The target is GlcG, a protein of the bacterial glc operon. The site in question combines a largely hydrophobic patch, formed by a strand and a neighboring helix, with a rim of loops and charged side chains.

Target sequence: MSMRRIAALVGGATLLVAGLASAQVPQYGTNVTLEQARKYAAAADAEARKNNWPVAIAIVDTAGNLVYFQRTDNTQTASMQVSVDKAVSSAIYRRSTKVFQDAVAGGGAGLRALNLRGASTVEGGVPLILDGKIIGGIGVSGVNADQDGVVAMAGAAAK

The starting design is a helical minibinder of 65 residues: DKVERAENGIKLFAKNPEVFDIGQAAKYFKKIFKKDQKEELKKIVEKYKDKFKSPEGFEELLKKL

All structures and outcomes here are computed, so they describe predicted interface quality and have not been tested by experiment.

In the starting model, the loop after binder helix 1 lays V19 and F20 on the hydrophobic patch around target I129, while binder D21 forms a salt bridge with target K98. The binder also presents L12 and F13 from helix 1, and Q24, Y28 and K31 from helix 2. Each step is made on the baseline, meaning the best design so far, and compared with it.

Step 1 is F20Y/Q24E, which comes out ahead in the prediction. In the binder loop, tyrosine keeps the ring contacts with target V126, I129 and M153, and adds packing and a backbone hydrogen bond at target P127. Its hydroxyl makes it well suited to a hydrophobic spot with a backbone group in reach. On helix 2, glutamate retains glutamine's hydrogen bond to target S96 and lies against target K98, a favorable charge, though target E123 is also close. The new hydrogen bond is a plausible source of the gain, but neither substitution is tested alone. Both are carried forward.

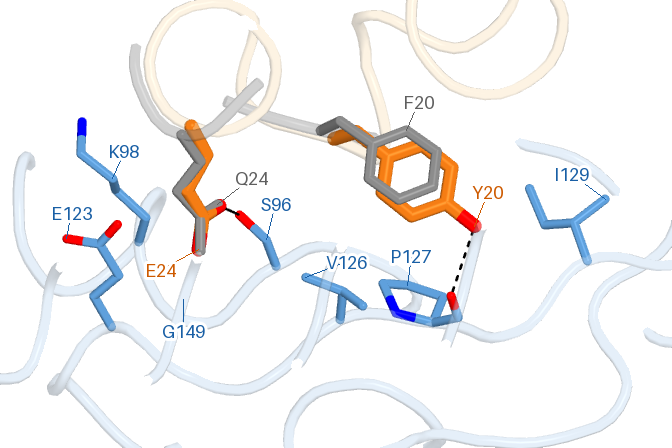
F20Y and Q24E, with old side chains in gray, new ones in orange, and target residues including S96, K98, E123 and P127 in blue. The close-ups each come from a single predicted structure, whose polar contacts are dashed; the text counts only contacts that most of the models share.

Step 2, L12K/N16S, ranks far lower. In the baseline, L12 on binder helix 1 touches target I129 and A156, and binder loop residue N16 also leans on I129. The variant cannot be placed reliably, so it has no contacts to compare. A charge on that nonpolar surface is probably costly, although shortening residue 16 may matter too.

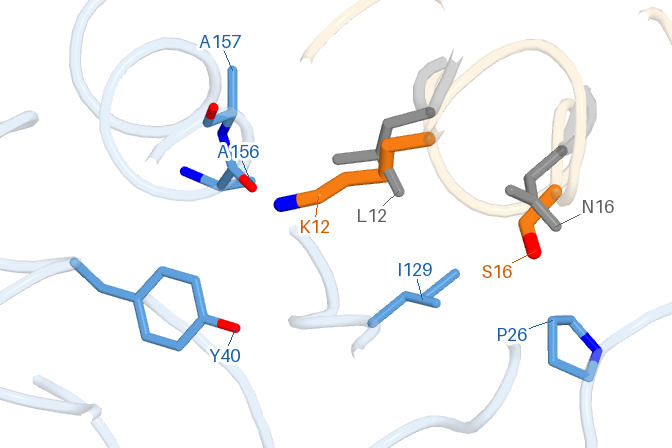
L12K and N16S overlaid on the baseline pose, near target P26, I129 and A156.

Step 3 tries D21T/G57D, and the prediction is essentially unchanged. Threonine in the binder loop gives up the salt bridge to target K98, escapes the like charge of target D102 and touches target V99 instead. These effects may roughly cancel. Binder residue 57, on helix 4, has no lasting contact with the target in either form. The baseline stays.

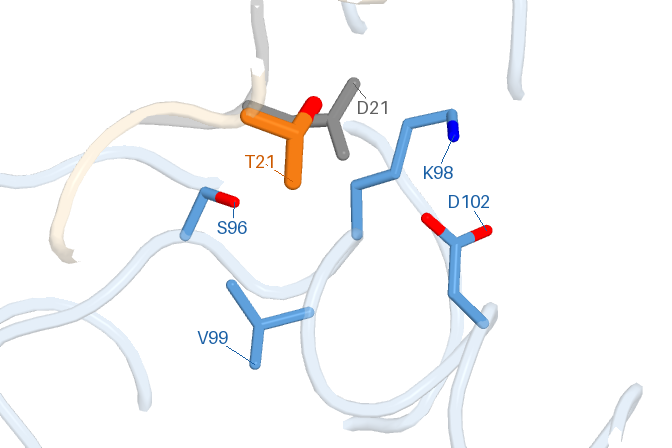
D21T beside target S96, K98, V99 and D102.

Step 4, K31S, is expected to enhance affinity. The lysine on binder helix 2 hydrogen-bonds to target N51 and rests against target W53 and V150. Serine trades all of this for a hydrogen bond to target E47. Since the substitution is made alone, it gets the credit, perhaps because a short side chain loses less freedom on binding than a long, flexible one. S31 joins the baseline.

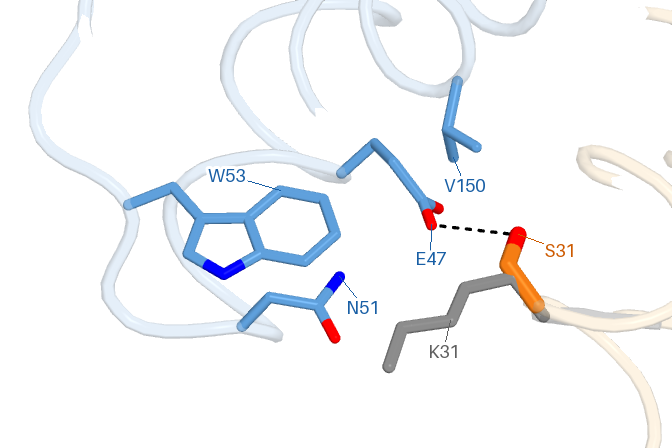
K31S among target E47, N51, W53 and V150.

Step 5 pairs E18M/Y28I and comes out far behind in the prediction. Y28 on binder helix 2 spreads over target M153, A154 and A157, whereas isoleucine no longer reaches A157. In the binder loop, residue 18 shifts from target A23 to target Q24. Isoleucine is shorter than tyrosine and branches close to the backbone, which may fit poorly here, but the methionine could share the blame.

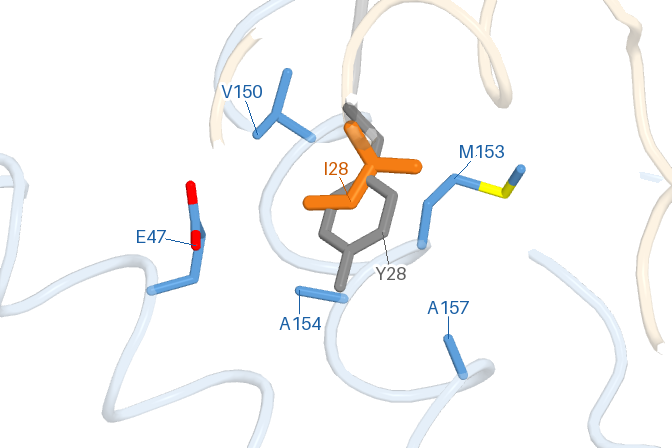
Y28I facing target M153, A154 and A157.

In step 6, Y28A is predicted to destabilize the complex. Alanine keeps contact with target M153 but loses A154 and A157, and binder F13 also slips off M153. The target's small alanines leave room for a large partner, so the likely cost is leaving that surface uncovered.

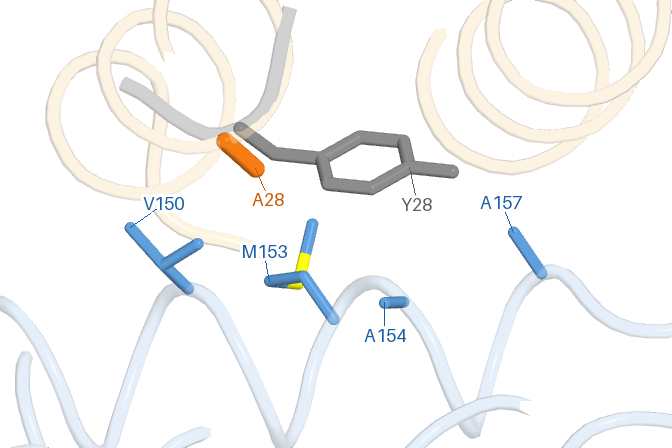
Y28A opposite target V150, M153, A154 and A157.

Step 7 is Y28R, and it ranks far lower. The model finds no dependable binding mode to replace the one with tyrosine across the target helix. Arginine has plenty of length, so size alone seems insufficient. Its charged end is presumably a poor match for methionine and alanine, and the baseline keeps Y28.

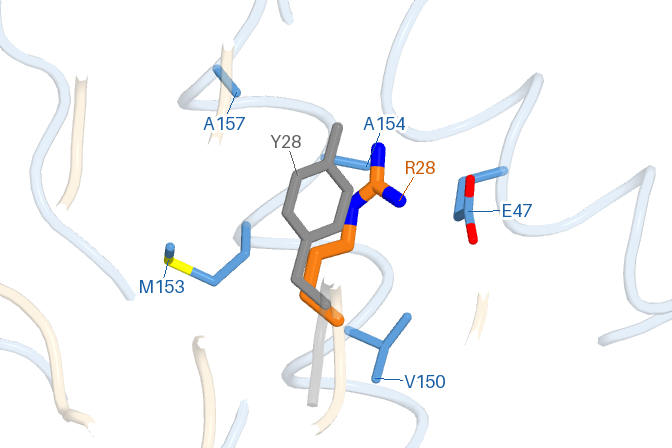
Y28R with target E47, V150, M153, A154 and A157.

Step 8, I32L/K64L, is predicted to stabilize the complex. On binder helix 2, I32 only grazes target K50, and leucine is similarly peripheral to target E47 and K50. Binder residue 64, on helix 4, makes no persistent contact before or after. A close approach between the positive charges of binder R5 and target K50 disappears, and leucine generally favors helices more than isoleucine does. Either might help, but the contacts at the substituted positions do not explain the gain. Both substitutions are kept.

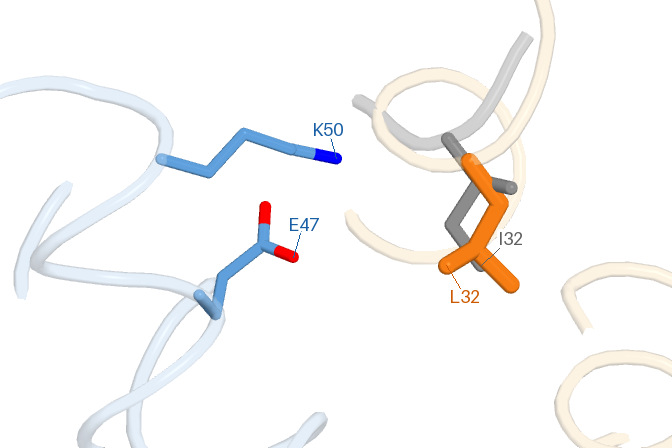
I32L next to target E47 and K50.

With Y20Q/D21S, step 9 falls far behind in the prediction. The binder loop loses both the ring that covers target V126, P127, I129 and M153 and the charge that pairs with target K98, and no trustworthy placement emerges. Because step 3 tolerates losing that salt bridge, the missing ring is the likelier cause, though this remains an inference.

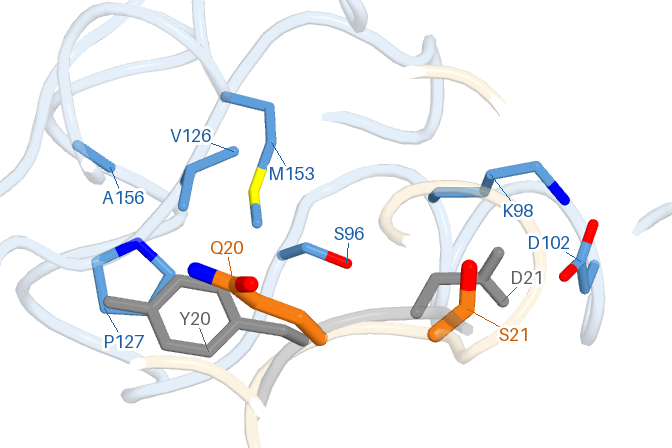
Y20Q and D21S with target K98, D102, V126, P127 and M153.

Step 10, F13V/D21P, ranks about level with the baseline. F13 on binder helix 1 contacts target M153 and A157, while valine only brushes M153. Proline replaces the loop's salt bridge with contacts to target S96 and V99. The ring at binder position 13 therefore looks dispensable in this combination, although a level result can hide opposing effects. Neither substitution is adopted.

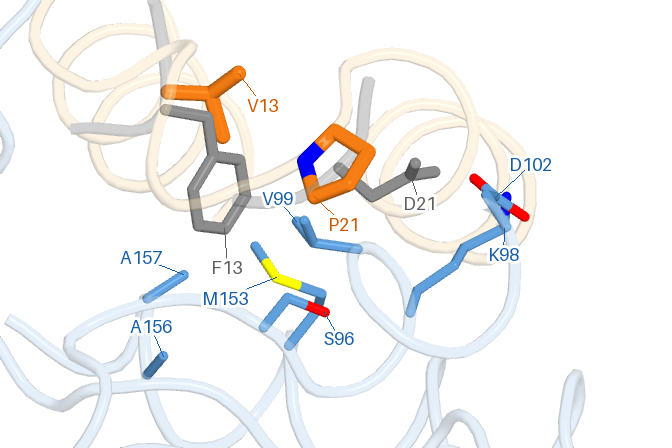
F13V and D21P near target S96, K98, V99, M153 and A157.

Step 11 introduces Y28L/K53I and leaves expected affinity about the same. Leucine covers target M153 and A154 without reaching A157, and binder loop residue 53 goes from skimming target A23 to resting against it. Leucine touches the same residues as the isoleucine of step 5, with a very different result. Its shape may suit the helix better, or the accompanying substitutions may account for the difference. The baseline is unchanged.

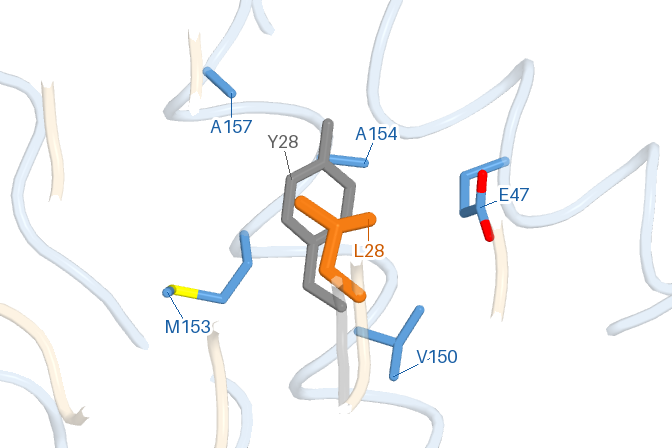
Y28L across from target M153, A154 and A157.

Step 12, L12M/F13M/D21E, is expected to reduce affinity sharply. On binder helix 1, residue 12 moves from target I129 to target A156 and A157, and residue 13 loses its hold on target M153 and A157. Glutamate at binder position 21 reproduces aspartate's contacts, including the salt bridge, while binder E24 stops packing against target E123. Disturbed packing of helix 1 is a reasonable suspect, but no substitution is isolated.

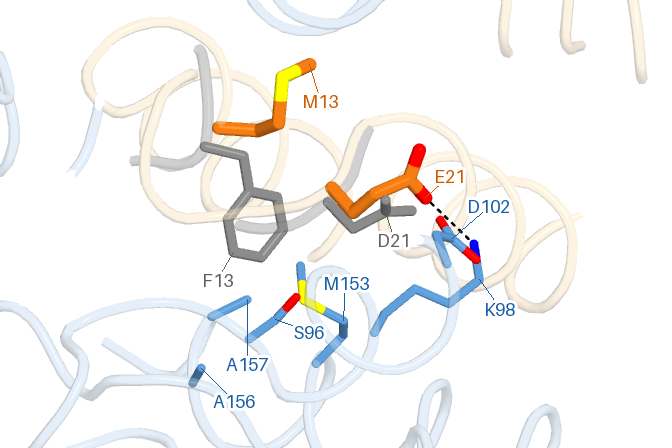
F13M and D21E with target K98, D102, M153 and A157.

Step 13 combines F13W/V19D/Y20M and ranks far lower, with no reliable model of the bound state. In the baseline, binder V19 nestles among target P26, P127 and I129 while its backbone hydrogen-bonds to that of target S96. Aspartate would bring a charge into this nonpolar spot. Methionine also removes the ring and hydroxyl of binder Y20, and tryptophan adds bulk near target M153 and A157, so any of the three could contribute.

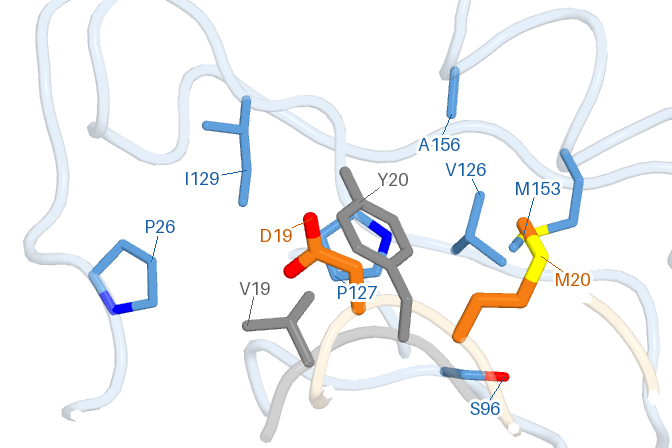
V19D and Y20M superimposed on the baseline pose, with target P26, V126, P127, I129 and M153.

In step 14, V19D/A25E is predicted to destabilize the complex severely. Again the binder has no convincing position on the target. This time binder Y20 is intact, which adds to the suspicion that valine's hydrophobic niche rejects a carboxylate. However, A25 on binder helix 2 sits at the edge of target M153, where a larger, charged residue could also be harmful.

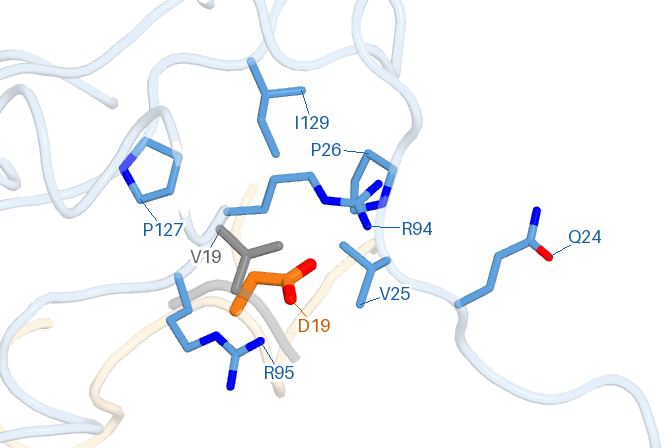
V19D placed on the baseline pose, near target P26, R94, R95, P127 and I129.

Step 15, E18Q/K27S/P55E, ranks higher. In the binder loop, E18 touches target Q24, whereas glutamine settles against target A23 and V25, and neighboring binder V19 gains further backbone hydrogen bonding to target S96. On helix 2, K27 gives up a salt bridge to target E123 and contact with target D146, leaving a serine that just reaches target V150. Binder residue 55, on helix 4, has no steady contact either way. A neutral residue 18 may let the loop seat better, though the gain belongs to the set. All three enter the baseline.

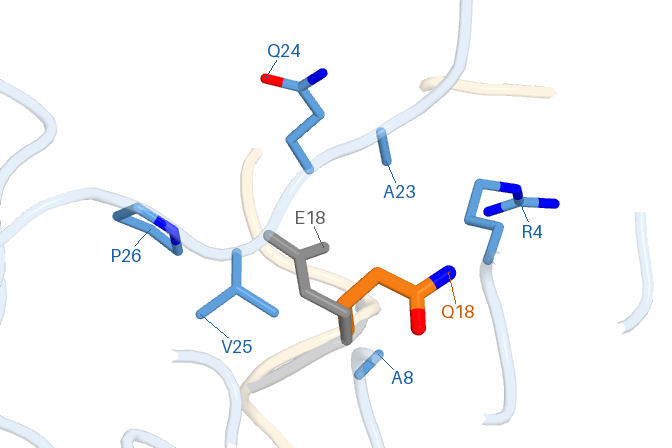
E18Q alongside target A23, Q24, V25 and P26.

Step 16 makes G9A/D21P/E46R and comes out behind in the prediction. Binder residue 9, on helix 1, remains marginal to target A157, and binder residue 46, on helix 3, stays out of the interface. Proline exchanges the salt bridge with target K98 for contact with target V99. Meanwhile, binder V19 loses its added hydrogen bond to target S96, and binder L12 loses target A156. The contact changes point toward the proline without isolating it.

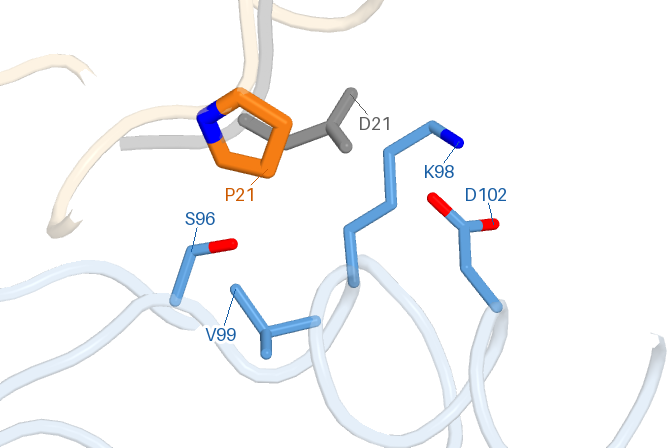
D21P with target S96, K98, V99 and D102.

Step 17, D21P alone, ranks lower. The same trade of target K98 for V99 occurs, and the added hydrogen bond from binder V19 is lost again, so proline is enough to cause a setback. Why is it tolerated in step 10? That variant also carries F13V, and its baseline lacks the extra hydrogen bond. One reading is that proline's rigid backbone becomes costly once the loop is seated this way. D21 stays.

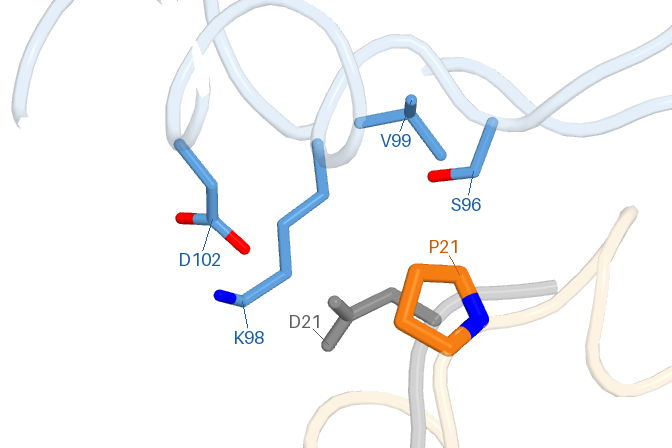
The single substitution D21P near target S96, K98, V99 and D102.

The best design overall is the one from step 15, which carries E18Q/F20Y/Q24E/K27S/K31S/I32L/P55E/K64L. It ranks far higher than the start, and its interface is predicted with confidence.

Final sequence: DKVERAENGIKLFAKNPQVYDIGEAASYFKSLFKKDQKEELKKIVEKYKDKFKSEEGFEELLKLL

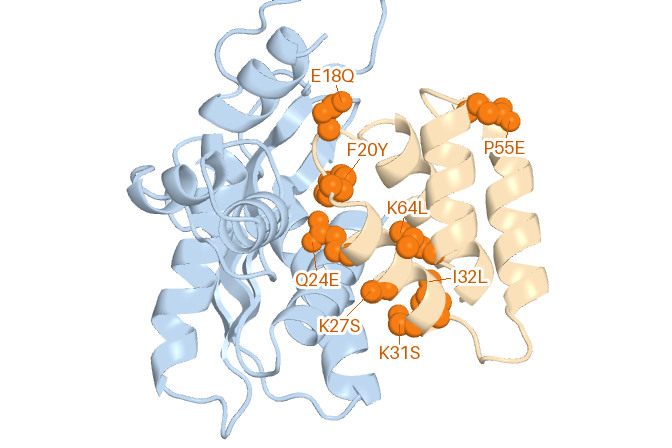
The final complex, with the target in pale blue, the binder in pale orange and side chains that differ from the start as orange spheres.

Against this target, the predictions favor a binder loop with a hydrophobic center and polar flanks. Binder V19 fits among target P26, P127 and I129, and Y20 supplies both a ring for the hydrophobic patch and a hydrogen bond to the backbone of target P127. On either side, neutral Q18 lies against target A23 and V25, and D21 pairs with target K98, although that salt bridge appears dispensable in earlier baselines.

On binder helix 2, the favored pattern is a hydrogen-bonding residue at 24 for target S96, a large uncharged side chain at 28 for target M153, A154 and A157, and a small polar one at 31 for target E47. Tyrosine serves at 28, with leucine a possible alternative. On helix 1, leucine at 12 is the safest choice.

The predictions argue directly against alanine or arginine at binder position 28, and against proline at 21 in the final loop. On the weaker evidence of combined substitutions, they also disfavor a charge at binder position 12 or 19 and the loss of the aromatic ring at 20.